Scientist: The target is a bacterial HEPN domain-containing protein: MRTPEQVKWDFVQQWRDKARKDLAAGAVLLKEEFEDYDNVGFHAQQAAEKFIKAFLVRHQIEFPKSHDIALLRQLVARVDSRLAEKLAIADALTPYGVEFRYPGDLPAVSQGDGEKALRLAQQTRDLIMESLKSYLDAGRPGGGEPGKK

The starting nanobody is: QVQLVESGGGLVQAGDSLTLSCAASGRTFSILMMGWFRQHPGKEREFVASIFIHAGITYYADSVKGRFTISRDDVKNMVYLQMNSLKPEDTAVYYCAALVEGDGGRRYRLFEYWGQGTQVTVSS

Modelled complex:
């Protein structure tokens, strides 16, 4: 049976790993020249969201099911207001996680928009991973990976 | 559920300004986006403006860019539409609408909650 600290450490890594997969997916889609850069933006938003959630789990901060980066960033501010300010760059990603329909134009995401979205997600990754470095470098509490019993 | 109440409509002269307000109540924590739509006599509703409540990112229909400004007070769950340089063609019933977060696996969402509408009439 895992301790609460082992469970937390495992979840932090799971959120980080899923976020990394979203960055990888966005990067592949950008290179494929599909002209469907909406999905590049979507993966960028998902990556940023998941990196921020890894931080919130690390600090045991409850969060809603939400694609709203600014809302999640307000929760980061409860622990680290300077990091929350630096993460404001990611607020621009929120629209990519949610689309809506209304009469009229459905604007396409350009290649430049997709490139910028991935850069913002990568900056978010770097900020979050720097904040988590000491915690993750210390290793799993109790000395092992899940399933070593 | 979410309830929306518009206010601020009325009769004005061309060139005048008017501010519409929309108050949200109920399960407001789930609101991701609020917006304004309008319906001209005999026509379908058309998009006017929208805002992401927490991020503050805005969108405008081309016909109102530079004249209308959407803003919010997310503490009070209020959204405002400042309408400047009003023209007779802006005459319509204006509806406040809210888009709430739905199933995380879906990318397409609809504005699901609507107010009763407020009449704006711009005379020449």
């Amino acid at each position: 049976m895992r301790t609460p600290e082992q469970v937390k450490w495992d979840f932090v890594q799971q959120w980080r790993d899923k976020a990394r997969k979203d960055l990888a997916a966005g990067a592949v889609l950008l290179k494929e020249e599909f002209e469907d850069y909406d999905n590049v933006g979507f993966h960028a938003q998902q990556a940023a969201e998941k990196f921020i959630k890894a931080f919130l789990v690390r600090h045991q901060i409850e969060f809603p099911k939400s694609h709203d980066i600014a809302l999640l960033r307000q929760l980061v501010a409860r622990v680290d207001s300077r990091l929350a300010e630096k993460l404001a760059i990611a607020d621009a990603l929120t629209p990519y996680g949610v689309e809506f329909r209304y009469p009229g134009d459905l604007p396409a995401v350009s290649q430049g928009d997709g490139e910028k979205a991935l850069r913002l997600a990568q900056q978010t990754r770097d900020l979050i991973m720097e904040s988590l470095k000491s915690y993750l470098d210390a290793g799993r509490p109790g000395g092992g990976e899940p399933g070593k019993k | 559920q979410v309830q929306l109440v518009e206010s601020g409509g009325g009769l004005v002269q061309a060139g005048d300004s008017l501010t519409l307000s929309c108050a949200a109540s109920g399960r407001t924590f789930s609101i991701l986006m609020m917006g304004w739509f309008r319906q001209h006599p005999g026509k379908e509703r058309e998009f006017v403006a929208s805002i992401f409540i927490h991020a503050g990112i805005t969108y405008y229909a081309d016909s109102v860019k530079g004249r209308f400004t959407i803003s919010r007070d997310d503490v009070k769950n209020m959204v405002y539409l400042q309408m400047n340089s009003l023209k007779p063609e802006d005459t319509a019933v204006y509806y406040c609408a809210a888009l709430v977060e739905g199933d995380g696996g879906r990318r397409y969402r609809l504005f699901e909650y609507w107010g009763q509408g407020t009449q704006v009439t711009v005379s020449s």

How does it sit?

Colleague: Every effect comes from scoring a predicted interface, so structures and outcomes are both computed, not measured. Numbering runs sequentially along each chain. The binder's CDR2 lies against target D68, L71 and the helical stretch around P95. CDR3 follows the target's V98–F100 loop and reaches D38, N39 and F42. CDR1 touches target D68, V98 and F100, while framework F37 and F47 meet target Y102. This is our first baseline.

Scientist: What does H54S+V100I+Y108R do?

Colleague: Binder H54 hydrogen-bonds to target D68 and touches L71, binder Y108 rests on target E99 and R101, and binder V100 has no regular partner. The variant scores below the baseline. It has no reliable pose, though serine may be too short to replace the histidine.

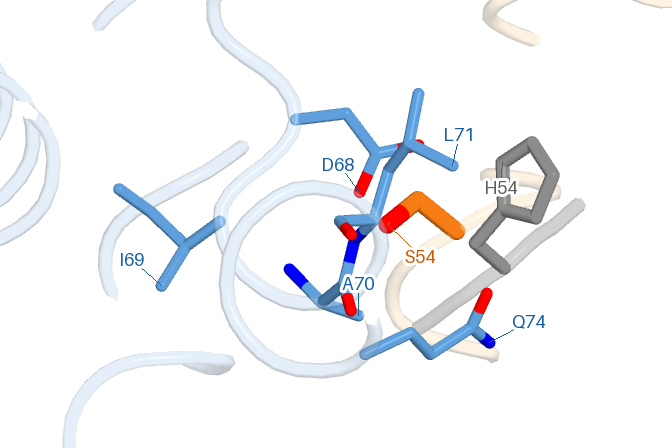
H54S laid onto the earlier pose near target D68 and L71, with the old side chain gray, the new one orange and target residues blue. Only one of the repeated predictions is pictured each time, with dashes for its possible hydrogen bonds; only those that persist from model to model count as bonds in the text.

Scientist: And F52Y+I57Q+G104L?

Colleague: Binder F52 and I57 share target P95 and touch T94 and A92 respectively; binder G104 makes no lasting contact. Computed binding goes down. The placement is uncertain, but added polarity may suit this patch poorly.

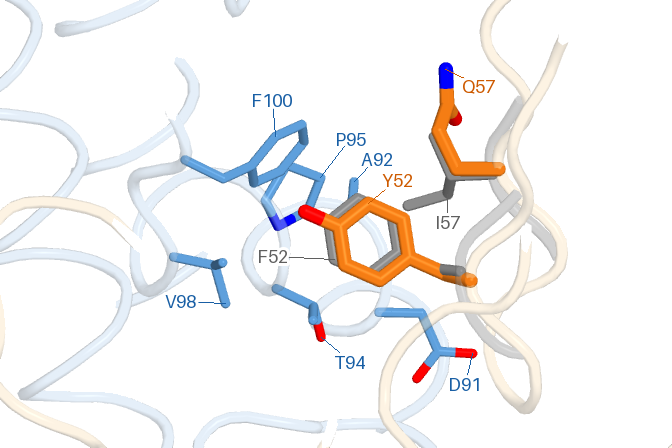
F52Y+I57Q beside target A92, T94 and P95.

Scientist: What about A55V+R109Q?

Colleague: Binder A55 grazes target A70 and D91, while binder R109 touches target V98 and pairs backbones with E99. The combination is predicted to be deleterious. No dependable pose emerges to explain why.

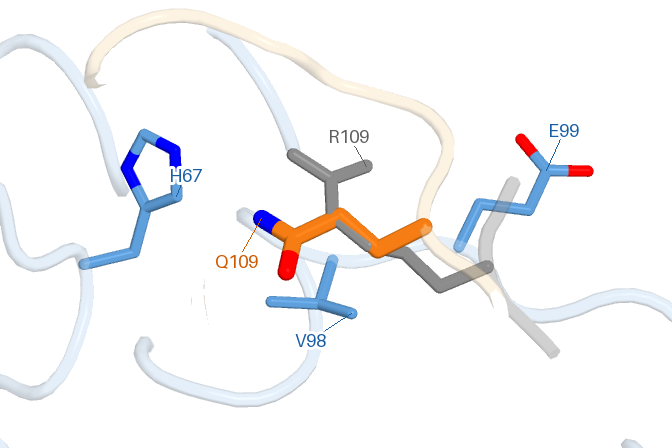
R109Q near target H67, V98 and E99.

Scientist: How does H54R+Y108R+E112A fare?

Colleague: It replaces the histidine on target D68 and L71, the tyrosine on target E99 and R101, and a glutamate with no steady partner. The modelled interface improves, making this the baseline. Binder R54 forms a salt bridge with target D68 and still touches L71, while binder R108 only brushes target E99 and binder A112 stays free. The charge pair is a plausible cause, though no mutation is isolated.

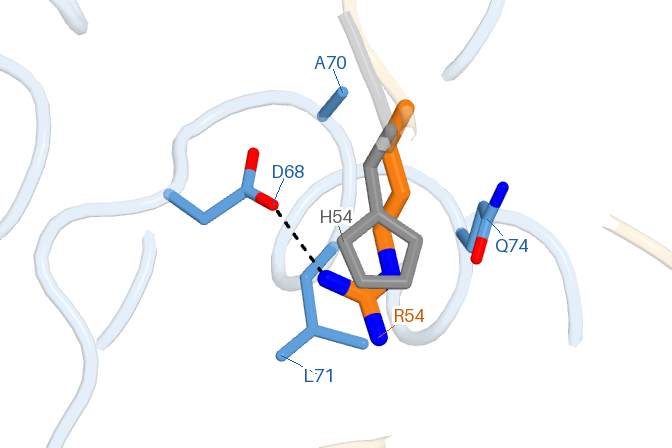
H54R with target D68, A70, L71 and Q74.

Scientist: What happens with R54K+I57L+F111S?

Colleague: Binder R54 holds that salt bridge, I57 lies on target P95, and F111 now meets target Y102. The variant scores far below the baseline. It cannot be placed confidently, perhaps because three contacts are disturbed together.

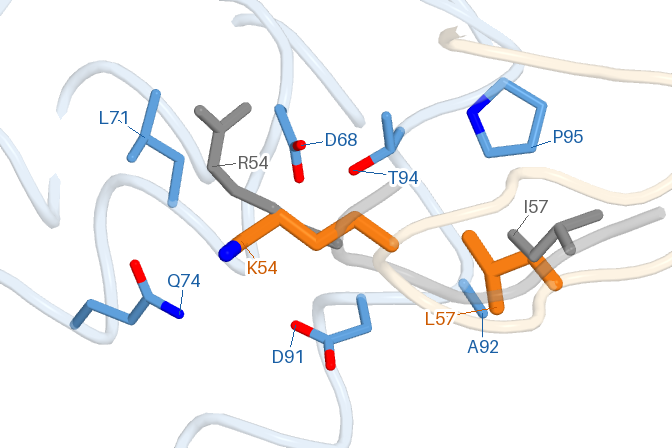
R54K+I57L near target D68, L71 and P95.

Scientist: And A55G+Y59W+L99G?

Colleague: Binder A55 skims target A70 and D91, Y59 touches target L106, and L99 touches target F100. Computed binding drops sharply. Without a trustworthy pose, one can only suspect that the glycines remove packing or the tryptophan crowds its neighbours.

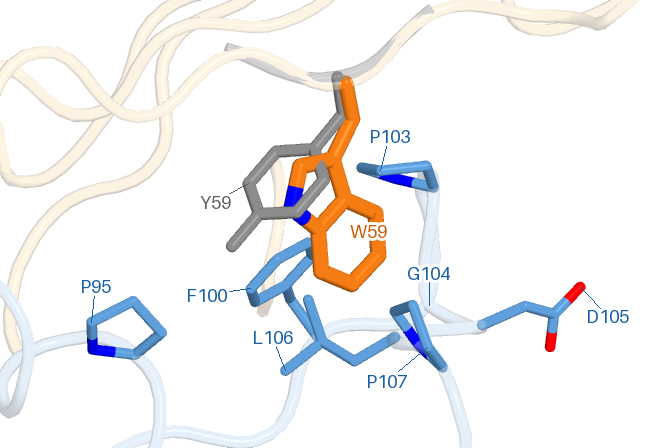
Y59W laid onto the earlier pose near target P95, F100 and L106.

Scientist: What does R106G do alone?

Colleague: Binder R106 has no stable target contact. The mutation is expected to enhance affinity and joins the baseline. G106 only grazes target H67, so direct contact explains little; glycine may let CDR3 settle better, or remove an unhelpful charge.

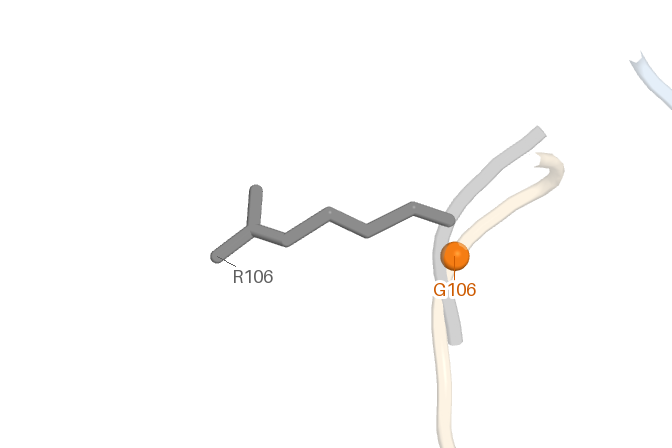
R106G, with no target residue close enough to be drawn.

Scientist: How about M33T+F52Y+Y59F?

Colleague: All three old residues touch target F100. Binder F52 also covers target T94, P95 and V98, and binder Y59 reaches target L106. The modelled interface deteriorates greatly. None of the replacements holds target F100, and binder Y52 also loses target V98, although binder F59 gains target P95. Uncovering the hydrophobic loop probably matters.

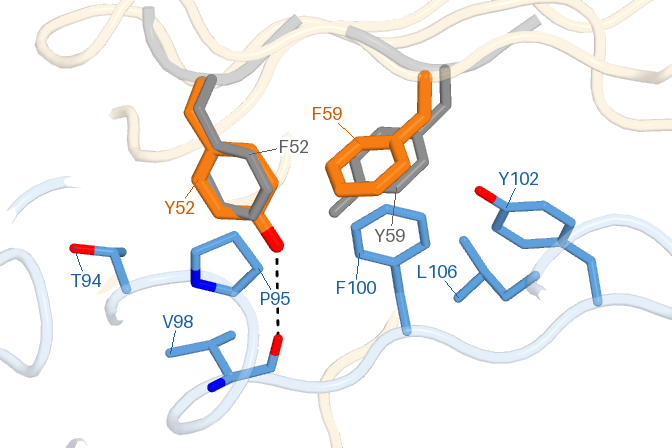
F52Y+Y59F among target P95, V98, F100 and L106.

Scientist: And F52Y+L99F?

Colleague: Binder F52 covers that same patch, and L99 rests on target F100. This scores below the baseline. Binder F99 reaches target V98 and F100, but binder Y52 loses both, and binder R109 loses its backbone bond to target E99. The added hydroxyl may displace the ring from its nonpolar seat.

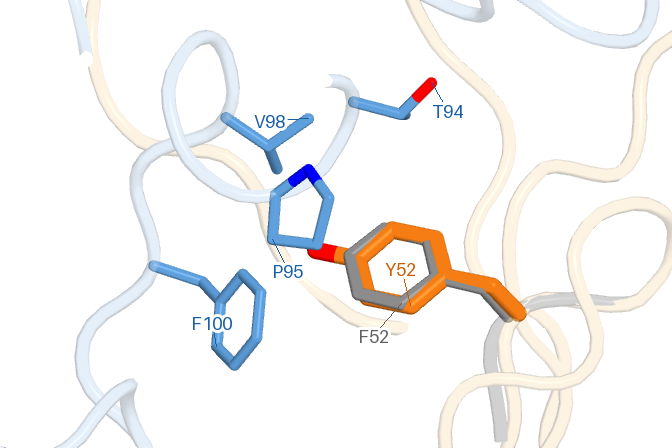
F52Y with target T94, P95, V98 and F100.

Scientist: What comes of R54H+Y59R?

Colleague: Binder R54 pairs with target D68 and touches A70 and L71; binder Y59 lies on target F100 and L106. The pair is expected to reduce affinity greatly. The pose is unresolved, but giving up a salt bridge while putting charge beside hydrophobic residues could explain it.

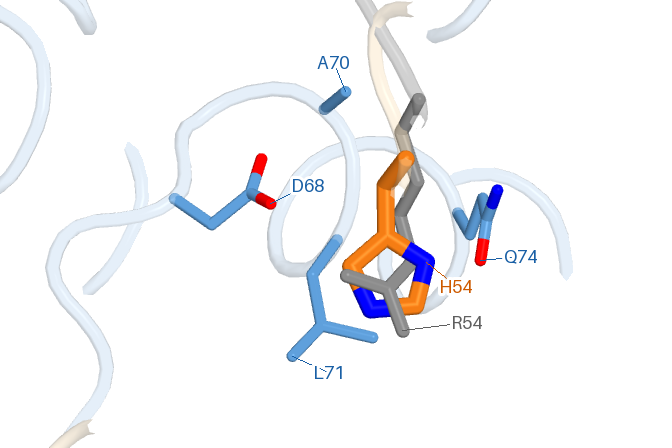
R54H near target D68, A70 and L71.

Scientist: What about S50G+F52Y+L99M?

Colleague: Binder S50 brushes target Y102, while F52 and L99 share target F100. Computed binding falls. Binder G50 has no steady contact and M99 keeps target F100, but Y52 again loses target V98 and F100. The repetition implicates tyrosine, though it never appears alone.

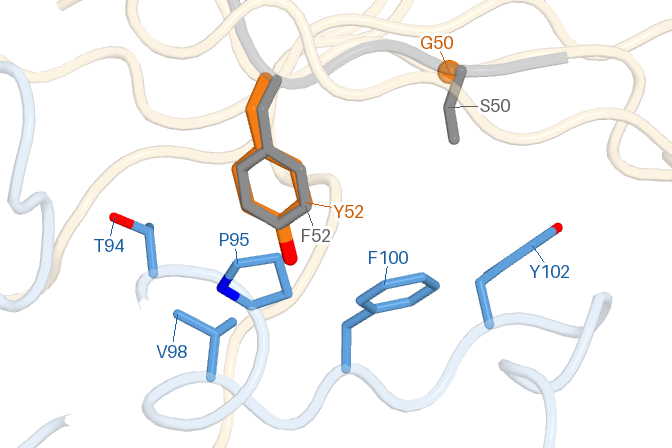
S50G+F52Y beside target P95, V98, F100 and Y102.

Scientist: And L99F+F111I?

Colleague: Binder L99 touches target F100, and binder F111 touches target Y102. This variant scores far above the baseline and replaces it. Binder F99 takes over target Y102, while I111 has no regular partner. Binder G106 gains a backbone hydrogen bond to target H67, and binder R107 gains a bond to target D38's backbone while losing one to E99. Relocating the aromatic ring may reseat CDR3, but the mutations share the credit.

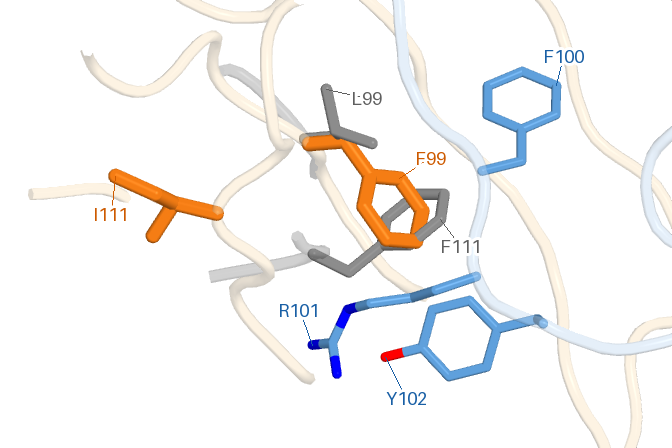
L99F+F111I with target F100, R101 and Y102.

Scientist: What does R107Y+R108E+L110R do?

Colleague: Binder R107 hydrogen-bonds to target N39 and the backbones of D38 and Y96, lying against F42 and G97–E99. Binder R108 now pairs backbones with target G97 and E99, and binder L110 covers target V98 and F100. The change is predicted to be strongly deleterious. Binder Y107 merely grazes target E99, binder E108 disengages, and R110 keeps only target F100. Dismantling the hydrogen-bond network is the likely cost.

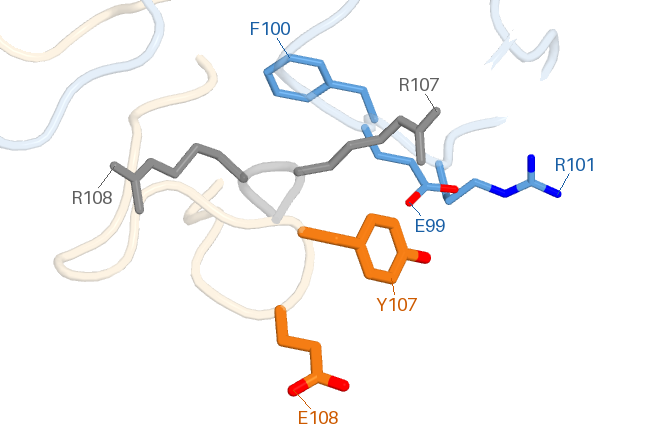
R107Y+R108E near target E99, F100 and R101, with the old binder laid onto the new pose.

Scientist: How does A55N fare?

Colleague: Binder A55 now sits against target D91. The modelled interface deteriorates. Asparagine keeps that contact and adds a hydrogen bond to D91's backbone, while binder R107 loses target G97. The bond may not repay the cost of fitting a larger, polar group there.

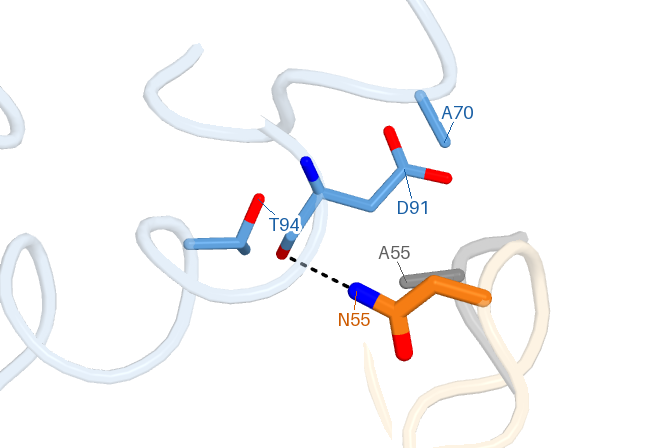
A55N beside target A70, D91 and T94.

Scientist: What about Y59K+G106R+R107K?

Colleague: Binder Y59 touches target P95, L106 and P107, binder G106 bonds to target H67, and R107 holds its network. Computed binding goes down. Binder K59 disengages and R106 meets target F42. Binder K107 keeps the packing and forms a salt bridge with target D38, but lacks arginine's hydrogen bonds, suggesting that charge alone is insufficient.

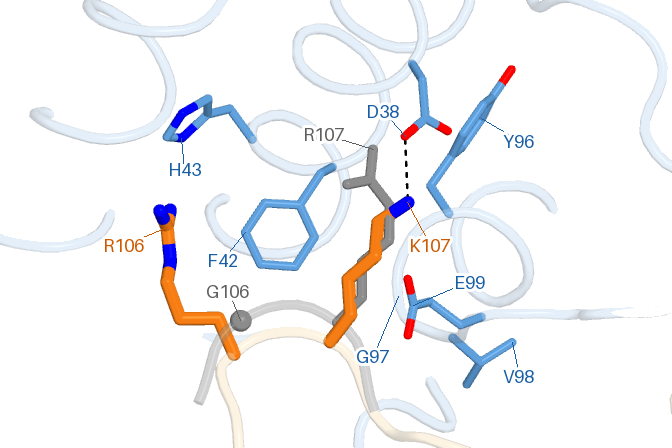
G106R+R107K among target D38, F42, Y96 and E99.

Scientist: And I57L+L110K?

Colleague: Binder I57 rests on target A92 and P95, and binder L110 on target V98 and F100. The variant scores far below the baseline. L57 keeps both partners. K110 gains a salt bridge to target D105 and a bond to E99's backbone but leaves F100, as does binder M33; binder R107 loses target N39 and G97. The new polar contacts apparently cannot offset those losses.

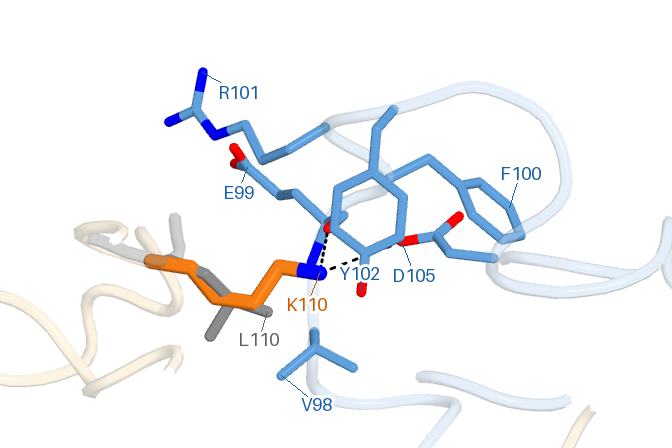
L110K near target V98, E99, F100 and D105.

Scientist: What happens with A55V+G106S?

Colleague: Binder A55 touches target D91, and G106 bonds through its backbone to target H67. A large reduction in affinity is expected. V55 keeps its contact, but S106 loses its bond, and binder R107 releases target D38, N39 and F42. Despite some new contacts elsewhere, CDR3 may need a backbone shape that glycine adopts more easily.

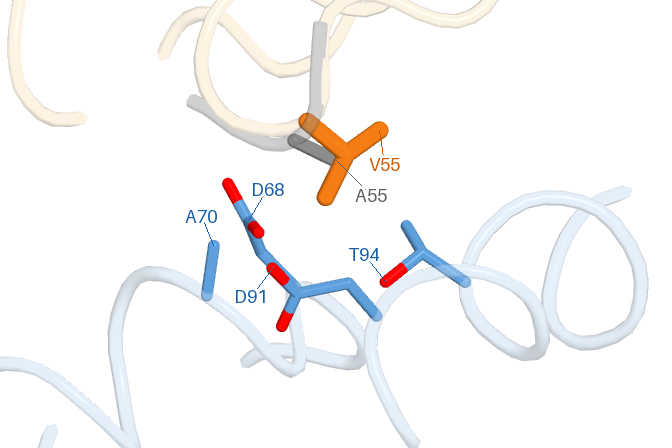
A55V with target D68, A70, D91 and T94.

Scientist: Which design is best overall?

Colleague: The one carrying H54R+L99F+R106G+Y108R+F111I+E112A, which scores far above the start and has a confidently predicted interface: QVQLVESGGGLVQAGDSLTLSCAASGRTFSILMMGWFRQHPGKEREFVASIFIRAGITYYADSVKGRFTISRDDVKNMVYLQMNSLKPEDTAVYYCAAFVEGDGGGRRRLIAYWGQGTQVTVSS

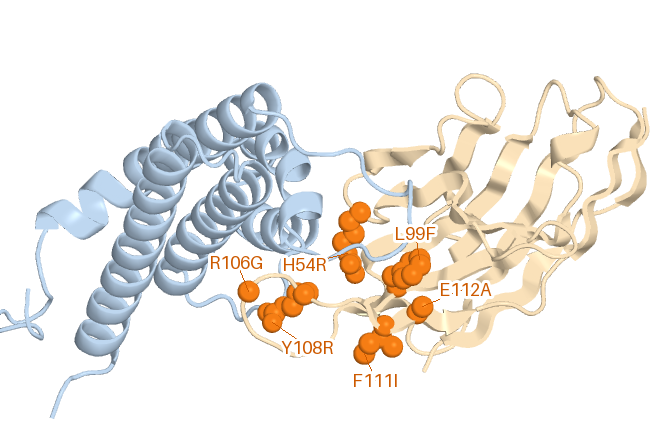
The whole final complex, with the target pale blue, the binder pale orange and side chains that differ from the start as orange spheres.

Scientist: What does this target want from a binder?

Colleague: The predictions favor hydrophobic cover over target P95, V98, F100 and Y102, supplied by binder M33, F52, I57, Y59, F99 and L110, with framework aromatics helping at Y102. They also favor arginine at binder 54, to pair with target D68, and at binder 107, to hydrogen-bond around target D38, N39 and Y96. Binder R108 contributes backbone pairing along the target loop. Small residues suit two binder positions: alanine at 55 and glycine at 106.

They argue against tyrosine at binder 52, larger residues at 55, charge at 59 or 110, and trading hydrophobic packing for an extra polar bond. Only R106G and A55N appear alone, so the other preferences are inferred from combinations.